User: The target is a DUF4430 domain-containing protein.

Target sequence: MNNEKEMDCRGRDFGRNSGLCAGLQRVKTETVAGAKTINVTVVNEIDGTELFSGAIKTDAETLGGMLEGAPELKAKMETSTYGRLLTALLDVEQGDMATGPWWLYESENNEACKTAGFCPAVDETPIQDQDQFTFKYTDSY

Starting nanobody sequence: EVQLVESGGGLVQTGDSLRLSCAASGSAFSKNLVAWFRQAPGKQRELVARVSSDGETFYADFAKVRFTISRDTAKQTVYLQMSSLRPEDTAVYYCAVIILHVPYWGQGTQVTVSS

Predicted structure:
């Protein structure tokens, strides 16, 4: 049960549609409907299985927001000094920070990933309609 | 905790070669993606090359033929061997280690290629 509704205009609404401030809400377990479609593939490279492949509809501005609002992915994230770190998807927990396995992700078309040459942390990765992300559970970095 | 030190930059002439070095404290390079980026005046920082923990490399198109990234895990050092340098290669070159999607940047080393 999340208390995301503390402020409909959480953070700043600079550059946001100010008319949406009062309309944003976190309703209890409401299915996310949004203007963006994010194509998500989740693979376990340790055993070679595909755990998920599908489109996620979202209004989130970042990869972290999309993960938080997509219950079908069962994402877990932990707060760190660098923002939130992805620690589980689909009931598969990340291993030891030093030895893995790890949850990593990449995108061939996301602008932030392309510009940086790697995908940034989930809260530092803006997302746009039709972005594609592959999440990999892997022991090879 | 991760500290990166680039070295090897300088002023060279067109056609020269130059090897940049990036040294890290601890074991940061042995399990993490390491990359070289560059930033020319007035331009965005751009990837030059990256090497994964298992040794797989990737190069930007402009670097594919002329540049080679390599790592020496015993010395915790990553190199960028640059050959056939051109004035367009003039930039500050940055080393980065990426740990769980968080980049840790060095301070950069200037490379200037004169005609």
């Amino acid at each position: 049960m999340n208390n995301e509704k503390e402020m409909d205009c959480r953070g700043r609404d600079f550059g946001r549609n100010s008319g949406l401030c009062a309309g944003l809400q976190r309703v209890k377990t409401e299915t996310v409907a949004g203007a963006k479609t994010i194509n998500v593939t989740v693979v376990n490279e340790i055993d070679g299985t595909e755990l998920f492949s599908g489109a996620i509809k979202t209004d989130a501005e970042t990869l972290g927001g999309m993960l938080e609002g997509a219950p079908e992915l069962k994402a877990k994230m932990e707060t760190s000094t660098y923002g939130r770190l992805l620690t589980a998807l689909l009931d598969v927990e990340q291993g030891d920070m030093a030895t893995g396995p790890w949850w990593l992700y990449e995108s061939e078309n996301n602008e932030a990933c392309k510009t940086a040459g790697f995908c940034p942390a989930v809260d530092e990765t803006p997302i746009q309609d039709q972005d594609q992300f592959t999440f990999k559970y892997t022991d090879s970095y | 905790e991760v500290q990166l030190v680039e070295s090897g930059g300088g002023l060279v002439q067109t056609g020269d070669s130059l090897r940049l070095s990036c040294a890290a404290s601890g074991s940061a390079f042995s399990k993490n993606l390491v990359a070289w980026f560059r930033q020319a005046p007035g331009k965005q920082r751009e990837l030059v090359a990256r090497v994964s923990s298992d040794g797989e490399t990737f190069y930007a198109d402009f670097a594919k033929v002329r540049f080679t990234i390599s790592r020496d895990t015993a010395k915790q050092t990553v190199y960028l061997q640059m050959s056939s340098l051109r004035p367009e290669d003039t930039a500050v070159y940055y080393c980065a280690v990426i740990i769980l999607h968080v980049p840790y940047w060095g301070q950069g080393t200037q490379v200037t290629v004169s005609s």

Advisor: All structures and binding effects here are computed, and would need confirming by experiment.

User: Numbering each chain sequentially, what's the likely effect of changing the binder's Leu33 to Met?

Advisor: Likely no real change in predicted binding. In CDR1, Leu33 grazes target Tyr141, while Met rests against target Phe118. The binder's Phe37 and Pro103 lose packing, perhaps offsetting that gain. The starting design remains the current lead.

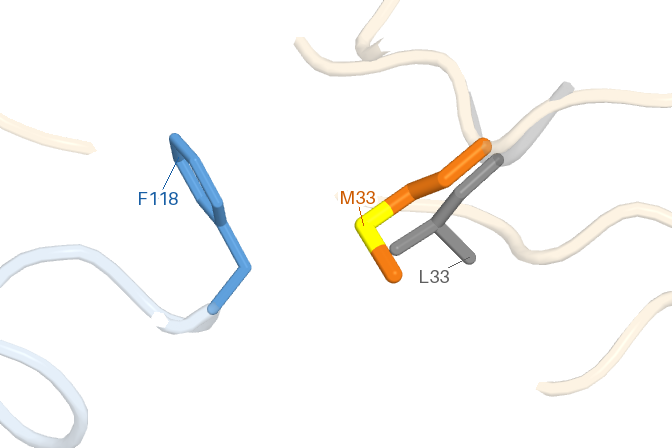
Leu33 to Met beside target Phe118, with the old side chain gray, the new one orange and the target blue. In every panel, a dashed line is a polar contact in that particular model; only those that persist from model to model count as bonds in the text.

User: True or false: Lys31 to Ser with Leu100 to Ala changes binding very little.

Advisor: True, as modelled. Either residue at CDR1 position 31 only brushes target Ala98 and Tyr141. In CDR3, Ala100 trades leucine's packing against target Met97 and Trp102 for a backbone hydrogen bond to Tyr141. This mutant is set aside.

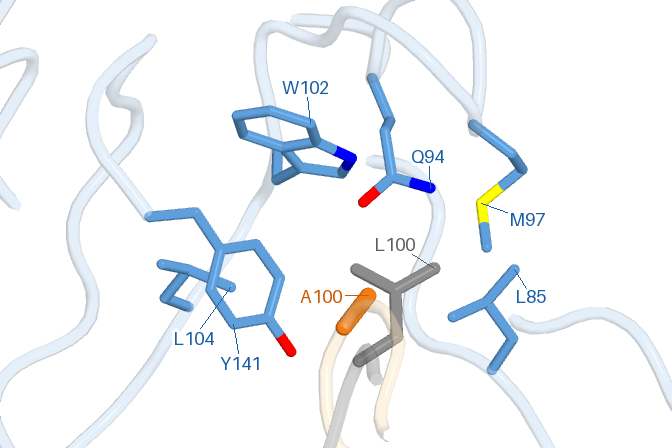
Leu100 to Ala near target Met97, Trp102 and Tyr141.

User: Is it true, as my colleague thinks, that the Tyr104 to Phe mutant binds more poorly than the current lead?

Advisor: No, it is predicted to bind more strongly. This CDR3 ring loses its hydrogen bond to target Tyr82 but still lies against it, suggesting that aromatic contact matters more than the hydroxyl. Binder Lys31 also gains contact with target Trp102. This becomes the current lead.

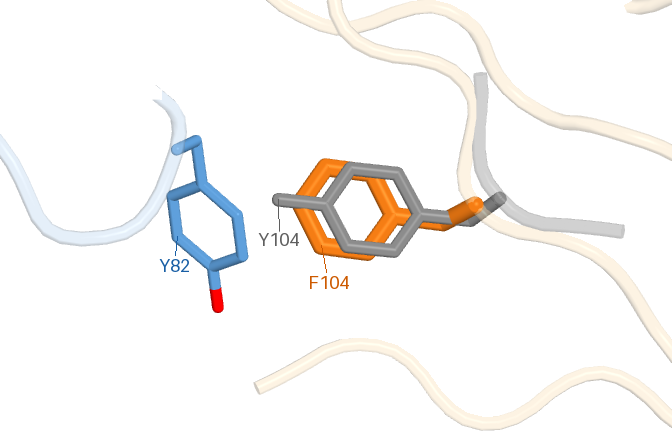
Tyr104 to Phe beside target Tyr82.

User: Does Ile98 to Trp with His101 to Tyr leave affinity intact?

Advisor: No, predicted affinity drops sharply. In CDR3, Ile98 sits against target Phe118, and His101 hydrogen-bonds to the backbone of target Tyr105 and Cys119. Larger rings may not fit, but the mutant cannot be reliably placed on the target, and neither substitution can be blamed alone.

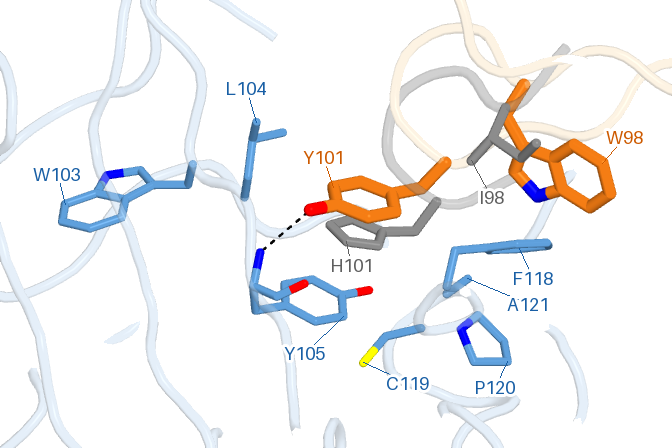
Ile98 to Trp and His101 to Tyr, with target Tyr105, Phe118 and Cys119.

User: Does Leu100 to Ala with Val102 to Ile undermine what the current lead does well?

Advisor: No, it builds on it, with better predicted binding. Ala100 keeps contact with target Met97 but leaves Trp102, which binder Asn32 now meets. Ile102, also in CDR3, retains target Tyr82 and reaches Leu85. Its extra carbon may fill that hydrophobic patch better, though no mutant isolates it. Both substitutions carry forward.

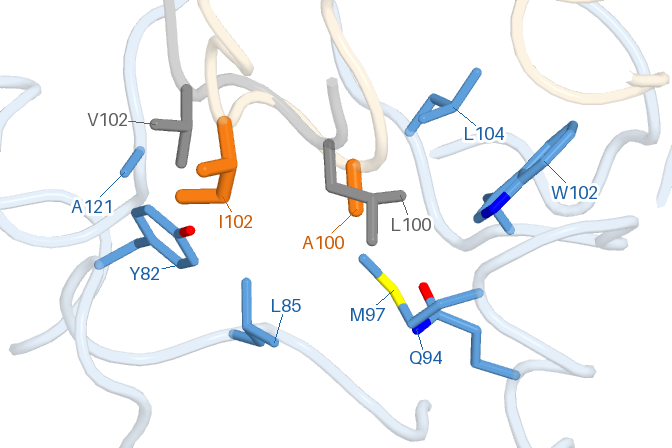
Leu100 to Ala and Val102 to Ile near target Tyr82, Leu85, Met97 and Trp102.

User: Would Asn32 to Tyr help or hurt the interaction?

Advisor: Neither, really, in the predictions. This CDR1 residue stays against target Trp102 and exchanges packing on Tyr141 for a hydrogen bond to the backbone of target Ala98. The trade appears even, and the current lead stands.

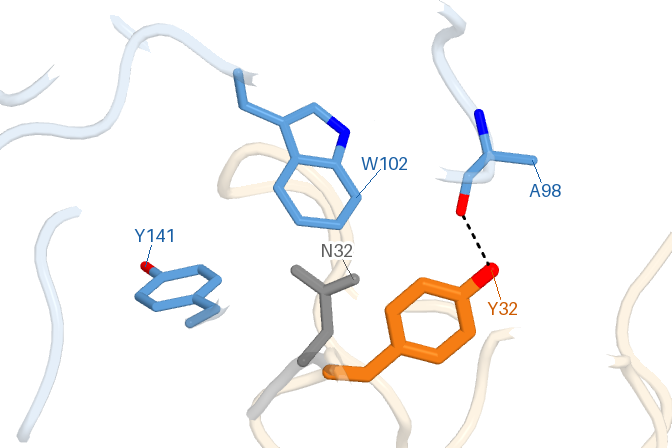
Asn32 to Tyr with target Ala98, Trp102 and Tyr141.

User: What's the likely effect of Ile102 to Lys?

Advisor: A large predicted loss in binding. Isoleucine nestles against target Tyr82 and Leu85, whereas the lysine mutant has no dependable bound structure. Burying a charge against those hydrophobic side chains is probably costly.

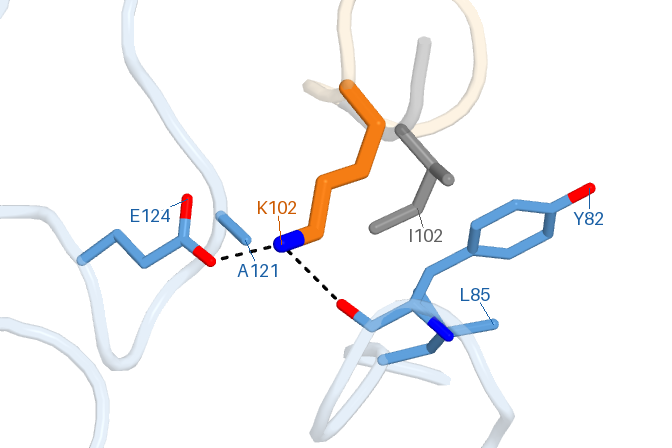
Ile102 to Lys, with target Tyr82, Leu85, Ala121 and Glu124.

User: True or false: compared with the current lead, Ile98 to Trp with Ile99 to Thr changes binding very little.

Advisor: False; computed binding deteriorates greatly. Trp98 keeps target Phe118 but replaces packing against Tyr141 with a backbone hydrogen bond. The smaller, polar Thr99 holds target Met97 and loses Trp102. Weaker hydrophobic contact may be responsible, through either substitution or both.

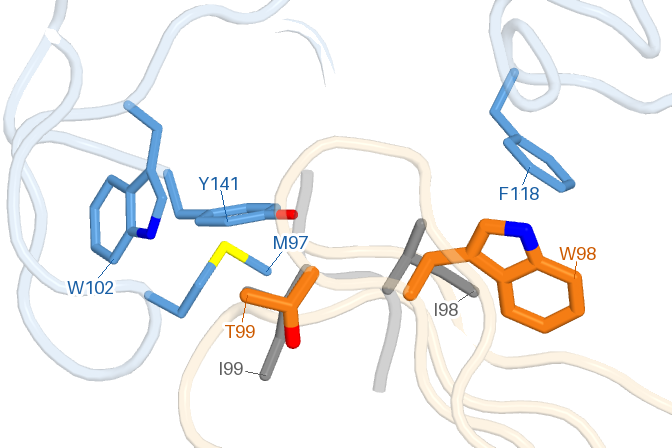
Ile98 to Trp and Ile99 to Thr among target Met97, Trp102, Phe118 and Tyr141.

User: My colleague thinks Ser27 to Asn with His101 to Tyr binds more poorly than the current lead. Is that so?

Advisor: Yes, it is predicted to bind far more poorly. In CDR1, Asn27 loses serine's hydrogen bond to the backbone of target Ala98. Tyr101 touches target Tyr105 and Ala121 but lacks histidine's hydrogen bonds to Tyr105, Cys119 and Tyr141. Both mutants containing Tyr101 fare badly, which suggests histidine matters, although each carries another substitution.

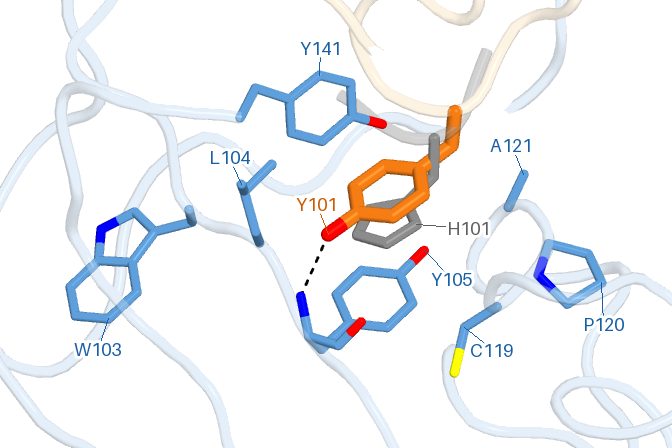
His101 to Tyr among target Tyr105, Cys119, Ala121 and Tyr141.

User: Does Ile99 to Pro leave affinity intact?

Advisor: No, expected affinity falls steeply. Like threonine, proline keeps target Met97 but loses Trp102. Binder Lys31 and Leu33 also lose backbone hydrogen bonds with target Tyr141. Isoleucine's reach seems important, and proline may additionally distort CDR3.

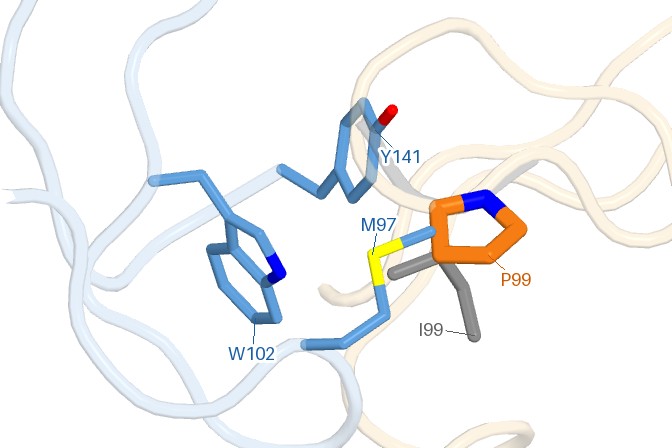
Ile99 to Pro near target Met97, Trp102 and Tyr141.

User: Does Ser53 to Pro undermine the current lead?

Advisor: Yes, modelled binding weakens. In CDR2, Ser53 shares a backbone-to-backbone hydrogen bond with target Tyr141, while proline merely leans on that residue. Proline lacks an amide hydrogen and stiffens the loop, either of which could cost the bond.

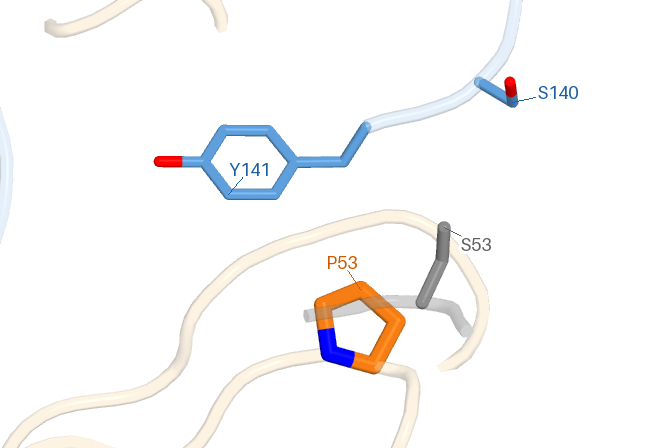
Ser53 to Pro beside target Ser140 and Tyr141.

User: Would Ser53 to Asp help or hurt?

Advisor: It is predicted to hurt badly. Aspartate also touches target Tyr141 without the backbone bond, so that loss may underlie both results. Tyr141 ends the target chain, and repulsion from its terminal carboxylate could add to the penalty.

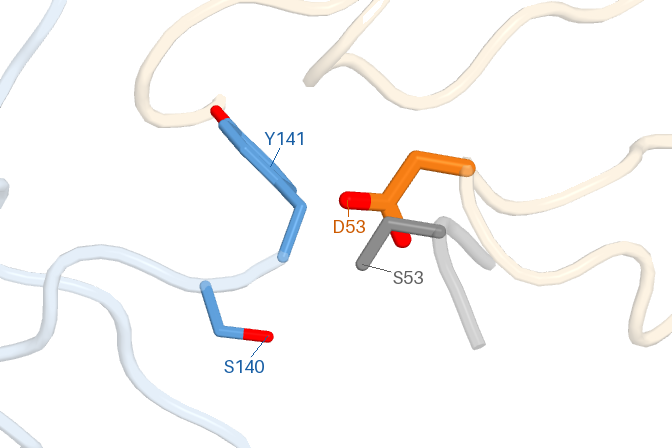
Ser53 to Asp beside target Ser140 and Tyr141.

User: What's the likely effect of Ser52 to Asn?

Advisor: A large loss in computed binding. Both residues at this CDR2 position only skim target Tyr141, so the direct contacts don't explain it. Elsewhere, binder Asn32 leaves target Trp102 and binder Leu33 loses its backbone bond with Tyr141, though other contacts form.

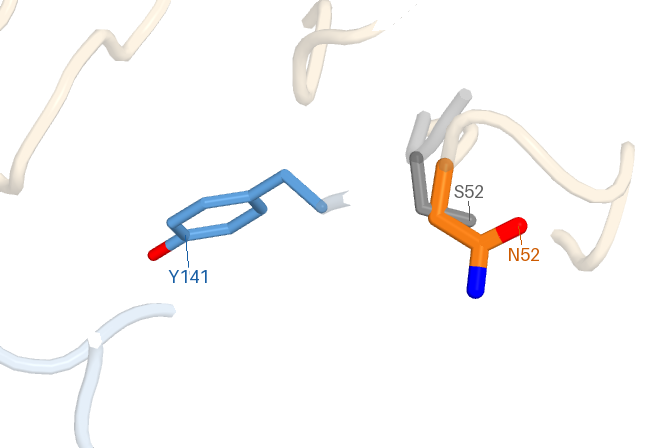
Ser52 to Asn near target Tyr141.

User: True or false: Asn32 to Tyr with Ser52 to Lys changes binding very little.

Advisor: False; predicted binding improves. Lys52 forms a salt bridge with target Glu106 and lies along Tyr141, which serine hardly reaches. Tyr32 again hydrogen-bonds to the backbone of target Ala98. Since Tyr32 alone makes little difference, lysine's length and charge probably supply the gain, possibly with tyrosine's help. Both join the current lead.

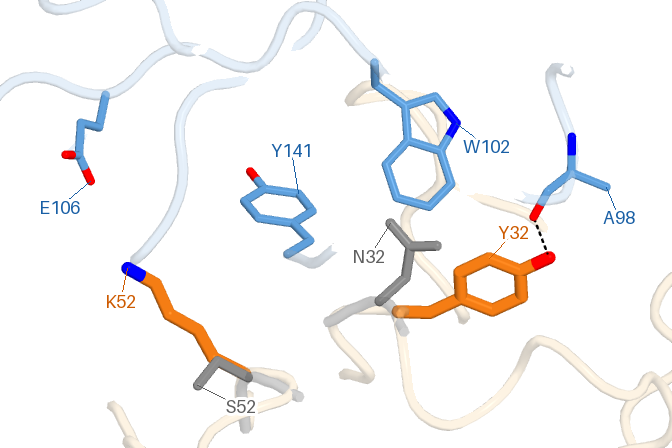
Asn32 to Tyr and Ser52 to Lys with target Ala98, Trp102, Glu106 and Tyr141.

User: Does Phe58 to Lys bind more poorly than the current lead, as my colleague suspects?

Advisor: No, it is expected to bind more strongly. In CDR2, Phe58 rests on target Gly117, whereas lysine hydrogen-bonds to the backbone of Lys114 in a short target helix. An exposed carbonyl there plausibly suits a charged donor. Binder Arg50 now covers Gly117 and binder Ser53 bonds to target Ser140, although binder Ile99 loses target Trp102. The substitution is kept.

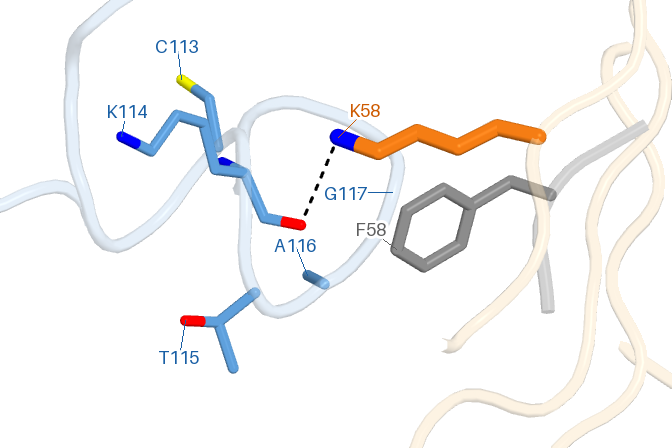
Phe58 to Lys beside target Cys113 through Gly117.

User: Which design is best overall, and what does this target want from a binder?

Advisor: The best combines Asn32 to Tyr, Ser52 to Lys, Phe58 to Lys, Leu100 to Ala, Val102 to Ile and Tyr104 to Phe. It is predicted to bind far better than the start, with a confidently modelled interface.

Its sequence: EVQLVESGGGLVQTGDSLRLSCAASGSAFSKYLVAWFRQAPGKQRELVARVKSDGETKYADFAKVRFTISRDTAKQTVYLQMSSLRPEDTAVYYCAVIIAHIPFWGQGTQVTVSS

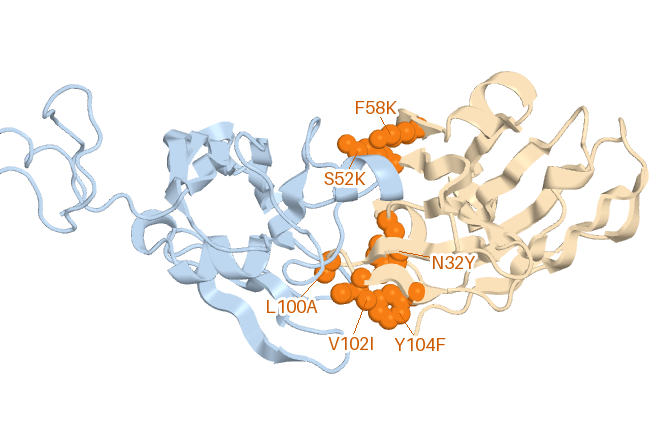
The whole final complex, with the target pale blue, the binder pale orange and side chains that differ from the start as orange spheres.

The predictions favor hydrophobic side chains across CDR3: Ile98 against target Phe118 and Tyr141, Ile99 and a small Ala100 against Met97, Ile102 against Tyr82 and Leu85, and Phe104 against Tyr82. Amid these, they favor keeping His101, which hydrogen-bonds to the target backbone at Tyr105 and Cys119.

In CDR2, they favor long, positive side chains at 52 and 58, reaching target Glu106 and the backbone of Lys114, and serine at 53 beside target Ser140 and Tyr141. CDR1 contacts target Ala98, Trp102 and Tyr141, and tolerates the substitutions tried at 31 to 33.

They argue against lysine at binder position 102, proline at 99 or 53, aspartate at 53 and asparagine at 52. Larger aromatic side chains at 98 and 101 also look unfavorable, though that evidence comes only from paired substitutions.